# A nanobody against a MoaD/ThiS family protein

The target was a MoaD/ThiS family protein from the TACK group of archaea.

Target sequence: MKEIKVRIYPDLKNVMVIEVNTLSVKEVLETLKDVLKLQGQYVIVKNGKILGDEEYISNHDEITLVPVIEGG

Starting nanobody: QVQLVESGGGSVQAGGSLRLSCVASGDIFRLLQMGWFRQAPGKEREGVAALLTVNNIEYYADSVKGRFTVSLDNAKNTVYLQMNSLKPEDTALYYCAAGRVVTPRWDRPEAYAYWGQGTQVTVSA

Computed backbone of the complex, before any changes:
């Protein structure tokens, strides 16, 4: 079982431990979007850096979901 | 060392309503996901409804959507299941469950570490 710690910007005080099947950024975003019923687009931030879809995180990593602000 | 105590079960006729309560006590820090399960005789325990304690996102089995509502009262550490428009097929032993990990598999018993002893709901035709 793989677990990660997740915060959702701007609420940085609340940390959720969430079970994921894979550690790819793309699939983690899909899982988090489904579980947290998120609307719109998000990026994963780890250690102050935005991670691309092709990157991977590690088991037990702590990440922040940040909404993508789109024009219009 | 989390204790979950259900109450509110009973007998009603089809179309009736019941409200189940589950009081959590003990080491309740970071209980992140709480849910309701039910088990009829001869059947597997199935997930009914669940919520995330941080942001109150709710999940429902298709069979109960629109009829049942799960909710949380943080001040009382109590999770409720409001059951409306009850049907005979809702008859089961209802369990409260809690876990410290959020999972897409909210309806699977293995996702939850803590369980109550159950409260019986019986719905007559």
């Amino acid at each position: 079982m793989k677990e990660i710690k997740v915060r959702i910007y701007p609420d940085l005080k609340n940390v959720m431990v969430i079970e994921v099947n894979t550690l790819s950024v793309k699939e983690v975003l899909e899982t988090l979007k489904d579980v947290l019923k998120l609307q719109g687009q998000y990026v994963i931030v780890k250690n102050g850096k935005i991670l691309g879809d092709e990157e991977y995180i590690s088991n037990h990593d702590e990440i922040t979901l940040v909404p993508v602000i789109e024009g219009g | 060392q989390v204790q979950l105590v259900e109450s509110g079960g009973g007998s009603v006729q089809a179309g009736g309503s019941l409200r189940l309560s589950c009081v959590a006590s003990g080491d309740i820090f970071r209980l992140l996901q709480m849910g309701w399960f039910r088990q009829a005789p001869g059947k597997e325990r199935e997930g009914v409804a669940a919520l995330l304690t941080v942001n109150n996102i709710e999940y429902y089995a298709d069979s109960v959507k629109g009829r049942f509502t799960v909710s949380l009262d943080n001040a009382k550490n109590t999770v409720y299941l409001q059951m409306n428009s009850l049907k005979p097929e809702d008859t089961a032993l209802y369990y409260c469950a809690a876990g410290r990990v959020v999972t897409p598999r909210w309806d699977r018993p293995e996702a939850y570490a803590y369980w109550g002893q159950g409260t019986q709901v019986t719905v007559s035709a």

Residues are numbered sequentially along each chain, without an antibody numbering scheme. All structures and changes in binding described here were computed, and none was measured.

The nanobody's CDR3 lay along a target strand, where binder V102 formed backbone hydrogen bonds with target V17 and E19, flanked by binder V101, T103 and P104. From CDR1, L32 rested against the same strand. CDR2 reached target N14 and M16 through V54, while its I57, E58 and Y59 met the end of a target helix and the following loop, at V35, L36 and K37. Each step was compared with the reference, the best design up to that point.

## Step 1: L32Q

Binder L32 lay against target M16 and V17. With glutamine in its place, predicted affinity increased, and L32Q entered the reference. Q32 kept the M16 contact and hydrogen-bonded to the backbone of V17. Its amide probably helped by satisfying a polar backbone group, which leucine's side chain cannot do.

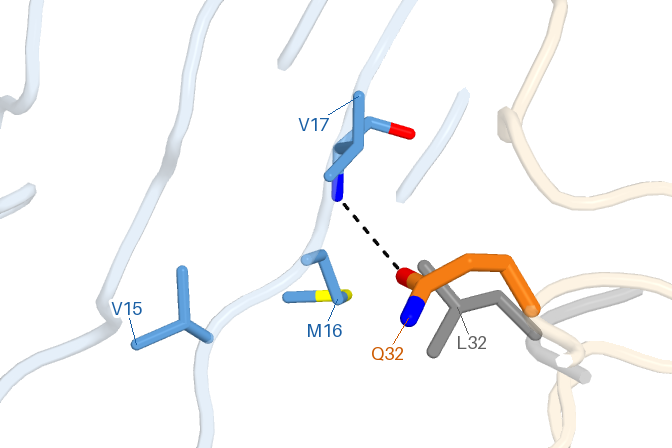
L32Q, with the old side chain in gray, the new one in orange, and target V15, M16 and V17 in blue. Dashes in these pictures mark polar contacts in a single prediction; the text goes by what most predictions agree on, which may be fewer bonds.

## Step 2: V102A

Besides pairing with the target strand, binder V102 touched target I18. Shortening it to alanine decreased predicted affinity, so valine stayed. The backbone bonds survived but the I18 contact disappeared. Neighboring contacts gained elsewhere apparently did not make up for that hydrophobic packing.

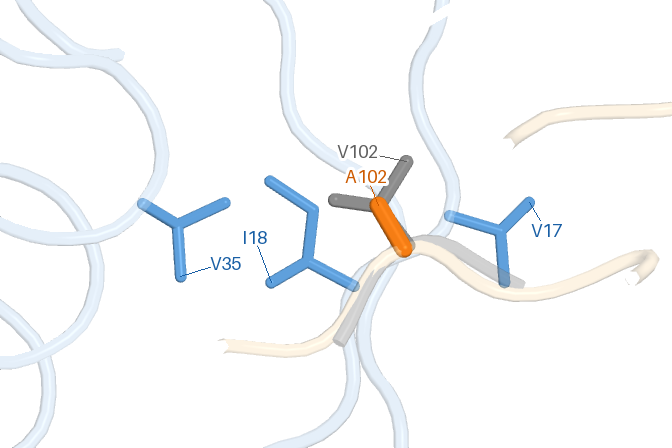
V102A beside target V17, I18 and V35.

## Step 3: V54A and Y59P

Binder V54 touched target N14 and M16, while Y59 leaned on target K37 and hydrogen-bonded to the V35 backbone. Predicted affinity decreased sharply, and the pair was discarded. A54 reached only M16, P59 made no lasting contact, and the backbone bond from binder E58 to K37 vanished. Proline may have distorted this stretch, though neither substitution was tested alone.

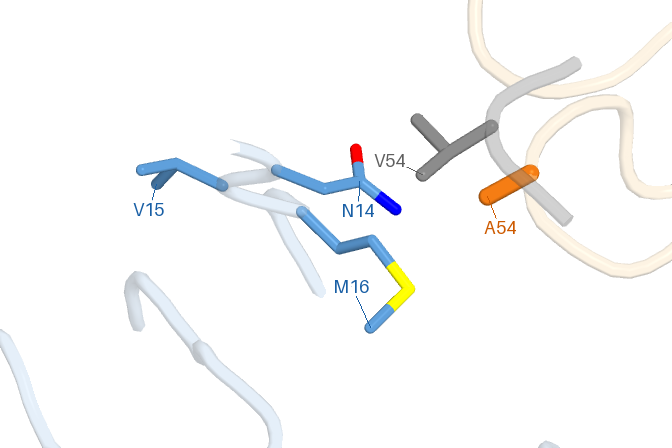
V54A with target N14, V15 and M16.

## Step 4: V102I

Binder V102, in contact with target I18, was lengthened to isoleucine. This increased predicted affinity and was carried forward. I102 retained the backbone bonds and touched M16 as well as I18, while binder Q32 regained contact with V17. Taken with the alanine result, this suggested that the position benefited from fuller hydrophobic packing.

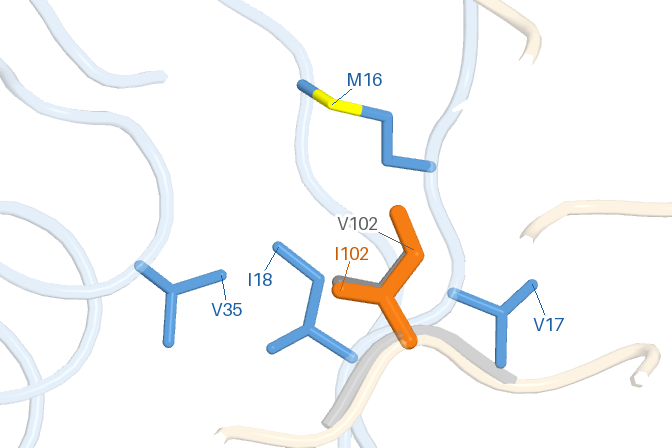
V102I among target M16, V17, I18 and V35.

## Step 5: T103S and A113D

Binder T103 touched and hydrogen-bonded to target E19, whereas A113, also in CDR3, had no stable contact. Together the substitutions increased predicted affinity, and both joined the reference. S103 kept the hydrogen bond, and D113 stayed clear of the target. Binder P104 gained contact with E19, but binder R105 lost a salt bridge to it. These contacts did not explain the gain, and neither substitution could be credited separately.

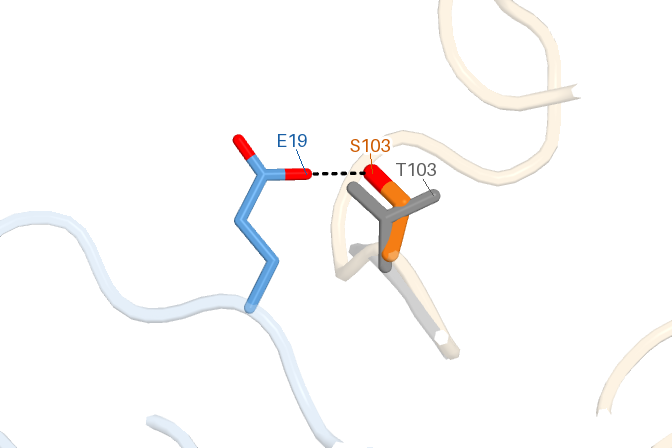
T103S next to target E19.

## Step 6: V54I

Binder V54, resting against target N14 and M16, became isoleucine. Predicted affinity was essentially unchanged, and valine was retained. I54 touched the same residues, so its extra carbon seemed to find nothing useful to cover.

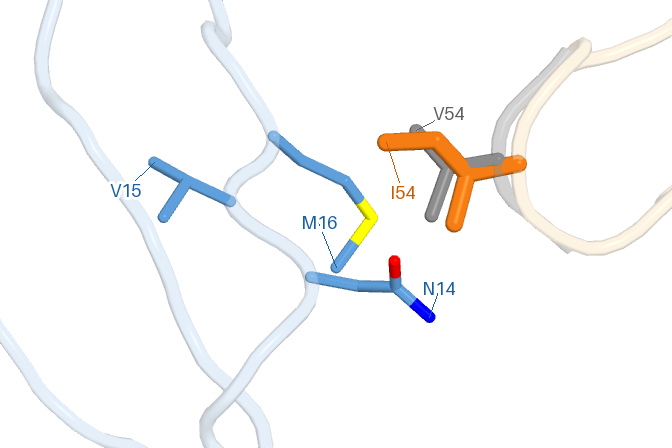
V54I alongside target N14, V15 and M16.

## Step 7: I57V and S103D

Binder I57 contacted target L36 and K37, and S103 hydrogen-bonded to target E19. A large decrease in predicted affinity ruled the pair out. V57 kept both partners, but D103 placed a negative charge near E19 in place of the hydrogen bond, and binder V101 lost target E3. Repulsion between the carboxylates plausibly contributed, although this step could not separate the substitutions.

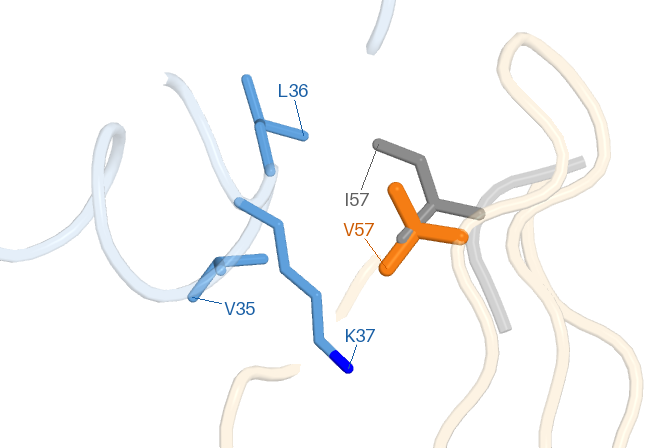
I57V with target V35, L36 and K37.

## Step 8: Q32S

Binder Q32 touched target M16 and V17 and bonded to the V17 backbone. Serine decreased predicted affinity and was not adopted. S32 had no persistent target contact, suggesting that a polar group here also needed glutamine's reach.

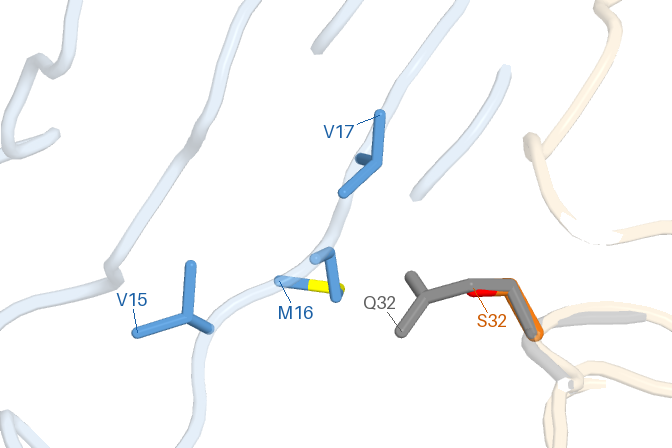
Q32S opposite target V15, M16 and V17.

## Step 9: L52Y

Binder L52, in CDR2, only grazed target L36. On substitution with tyrosine, predicted affinity decreased steeply, so leucine remained. Y52 lay against target V35. The ring may have crowded the helix, but the contacts alone did not account for so large a loss.

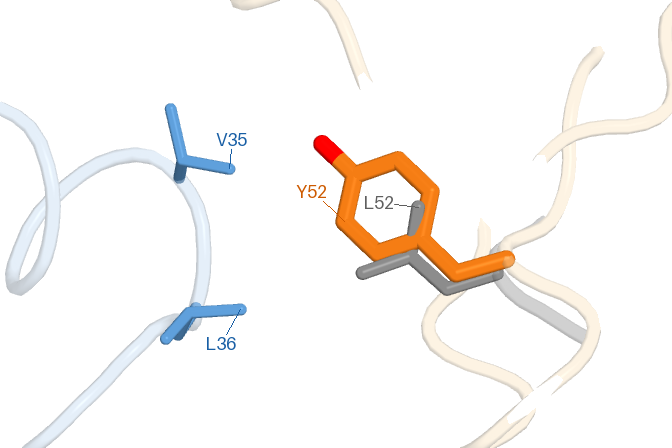
L52Y near target V35 and L36.

## Step 10: R100E

Binder R100, in CDR3, made marginal contact with target V17. Reversing its charge left predicted affinity about the same, and the reference stood. E100 was equally peripheral, which probably explained why the charge mattered so little.

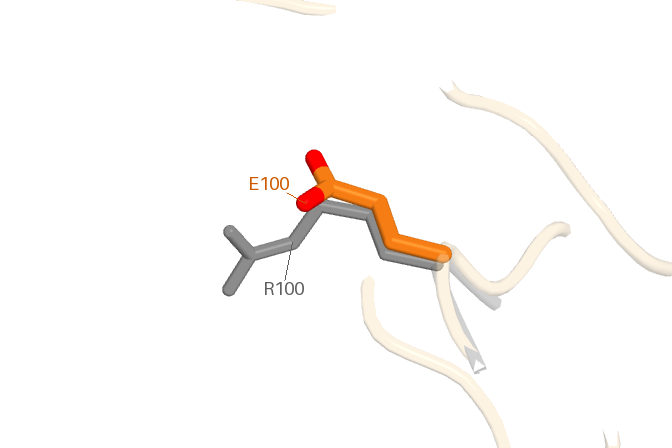
R100E, with no target residue close enough to be drawn.

## Step 11: P104R

Binder P104 sat against target E19 and V35. Arginine brought no appreciable change in predicted affinity and was not kept. R104 still touched V35, but exchanged E19 for contact and a salt bridge with target D34. Surface salt bridges compete with water, and this one may only have offset the loss of proline's packing and rigidity.

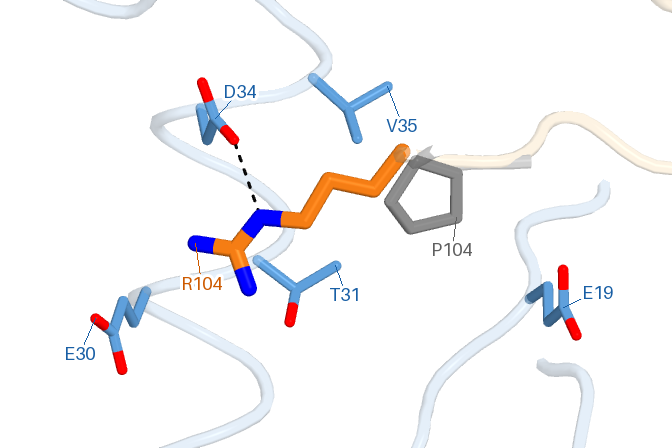
P104R with target E19, E30, T31, D34 and V35.

## Step 12: Q32V and V101Y

Binder Q32 touched target M16 and bonded to V17, while V101 nestled against target E3, V17, I18 and E19. Predicted affinity decreased greatly, and both substitutions were dropped. The complex could not be modelled with confidence, so no new contacts could be assigned. Valine lacks glutamine's amide and tyrosine might have overfilled the space at 101, but both explanations remained conjecture.

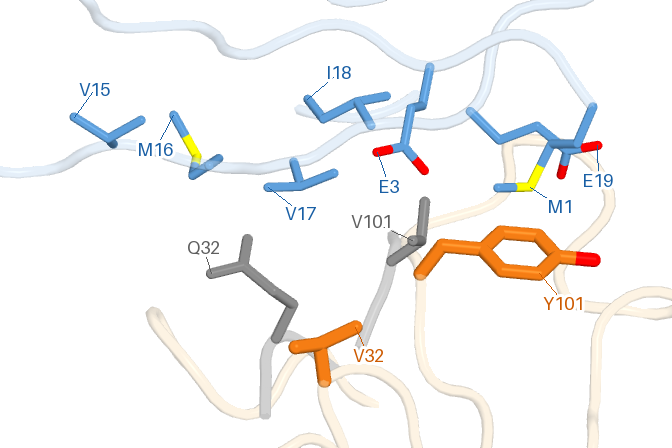
V101Y and Q32V with target M1, E3 and V15 through E19.

## Step 13: Y59W

Binder Y59 lay along target K37 and hydrogen-bonded to the V35 backbone. With tryptophan, predicted affinity decreased, leaving tyrosine in the reference. W59 touched both residues but lacked the hydrogen bond. A larger aromatic surface apparently could not replace a well-placed hydroxyl.

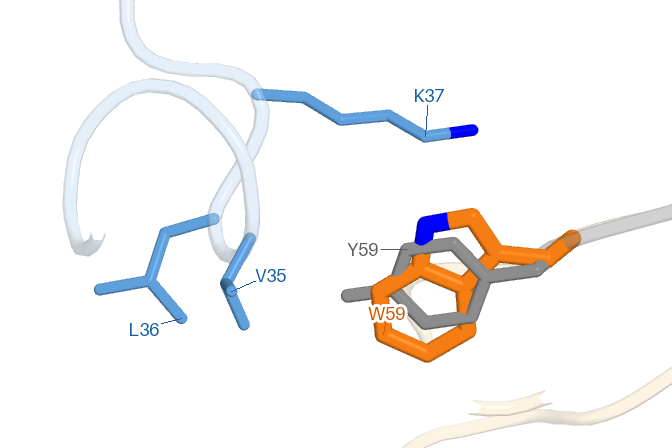
Y59W beside target V35, L36 and K37.

## Step 14: I57V

Binder I57, touching target L36 and K37, was now shortened to valine alone. The substitution decreased predicted affinity and was set aside. V57 contacted only K37, so looser hydrophobic packing was a likely cause, although valine had still reached L36 in step 7. The larger decrease in that step suggested that S103D had carried a cost of its own.

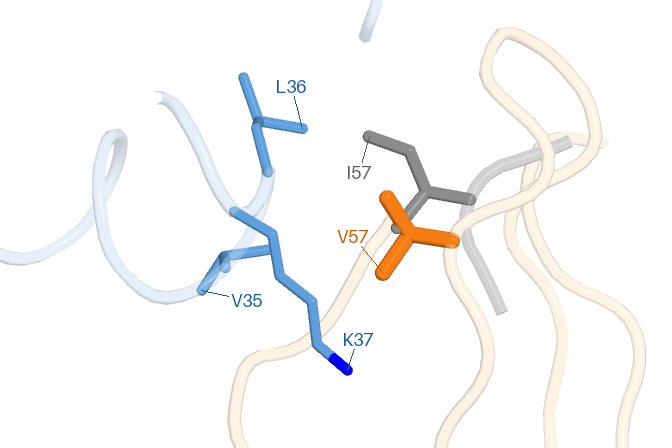
I57V facing target V35, L36 and K37.

## Step 15: Y59I and V101P

Binder Y59 engaged target V35 and K37, and V101 touched target E3 and V17 through E19. The pair produced a large decrease in predicted affinity and was rejected. I59 made no sustained contact, and the bond from binder E58 to K37 disappeared, as in step 3. P101 traded target E3 for M1, while at V17 binder R100 gained packing and Q32 lost it. Losing tyrosine probably mattered, but proline's share was unresolved.

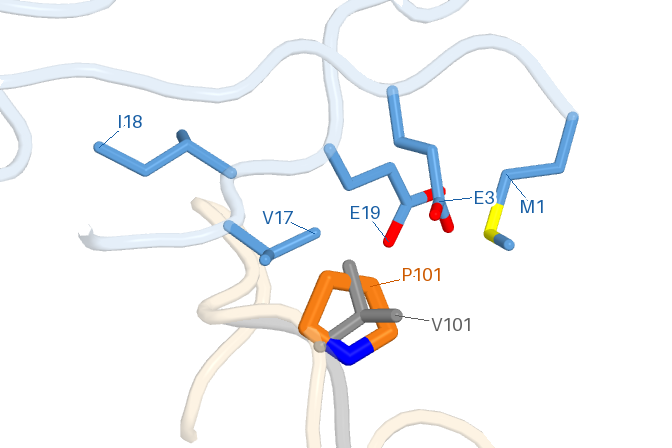
V101P with target M1, E3, V17, I18 and E19.

## Step 16: I57S and I102L

Binder I57 touched target L36 and K37, and I102 touched M16 and I18 while pairing with the strand. Predicted affinity decreased heavily, and the reference was unchanged. L102 preserved isoleucine's contacts, whereas S57 lost L36. Binder N55 gained a bond to the L36 backbone, but V54 lost N14 and V101 lost E3. Reduced hydrophobic packing at 57 would agree with step 14, though a cost from leucine could not be excluded.

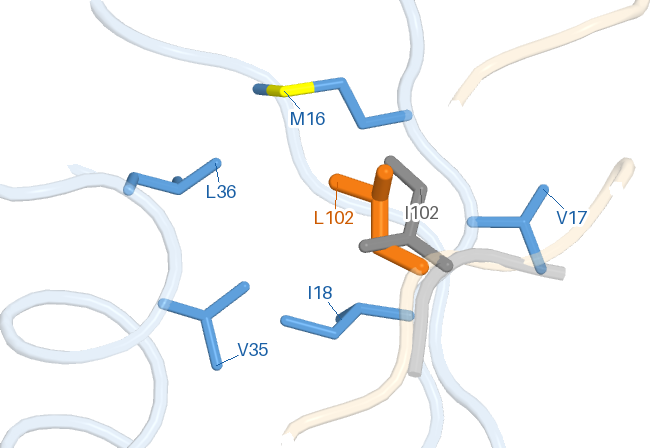
I102L among target M16, V17, I18, V35 and L36.

## The resulting design

The best design was the reference established in step 5, carrying L32Q, V102I, T103S and A113D. Its interface was modelled with confidence, and its predicted affinity was far higher than that of the starting nanobody.

Final sequence: QVQLVESGGGSVQAGGSLRLSCVASGDIFRLQQMGWFRQAPGKEREGVAALLTVNNIEYYADSVKGRFTVSLDNAKNTVYLQMNSLKPEDTALYYCAAGRVISPRWDRPEAYDYWGQGTQVTVSA

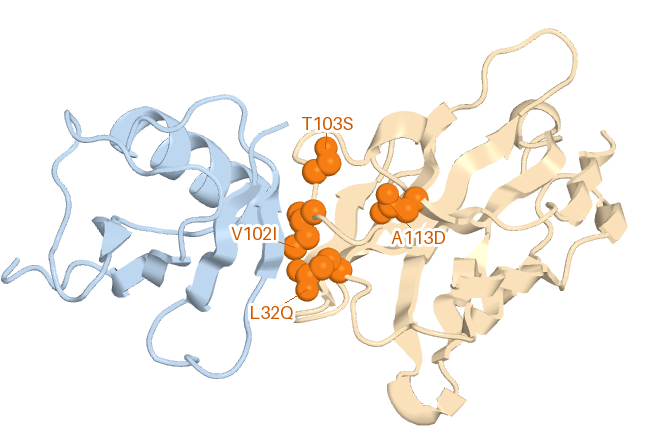
The final complex, with the target in pale blue, the binder in pale orange, and side chains that differ from the start as orange spheres.

## What the target wants from a binder

Along the target strand, the predictions favored backbone pairing with V17 and E19, with isoleucine at binder position 102 covering M16 and I18. They favored glutamine at 32, long and polar enough to bond to the V17 backbone. The best design also had a compact valine at 101 and a small hydroxyl side chain at 103, bonded to target E19.

At the end of the target helix, the predictions favored isoleucine at binder 57 against L36 and K37, and tyrosine at 59 bonded to the V35 backbone, with the backbone of binder E58 holding K37.

They disfavored shorter side chains at binder 32, 57 and 102, tyrosine at 52, replacing Y59 and, probably, an acidic residue at 103. Isoleucine at 54, glutamate at 100 and arginine at 104 were tolerated but offered no predicted advantage.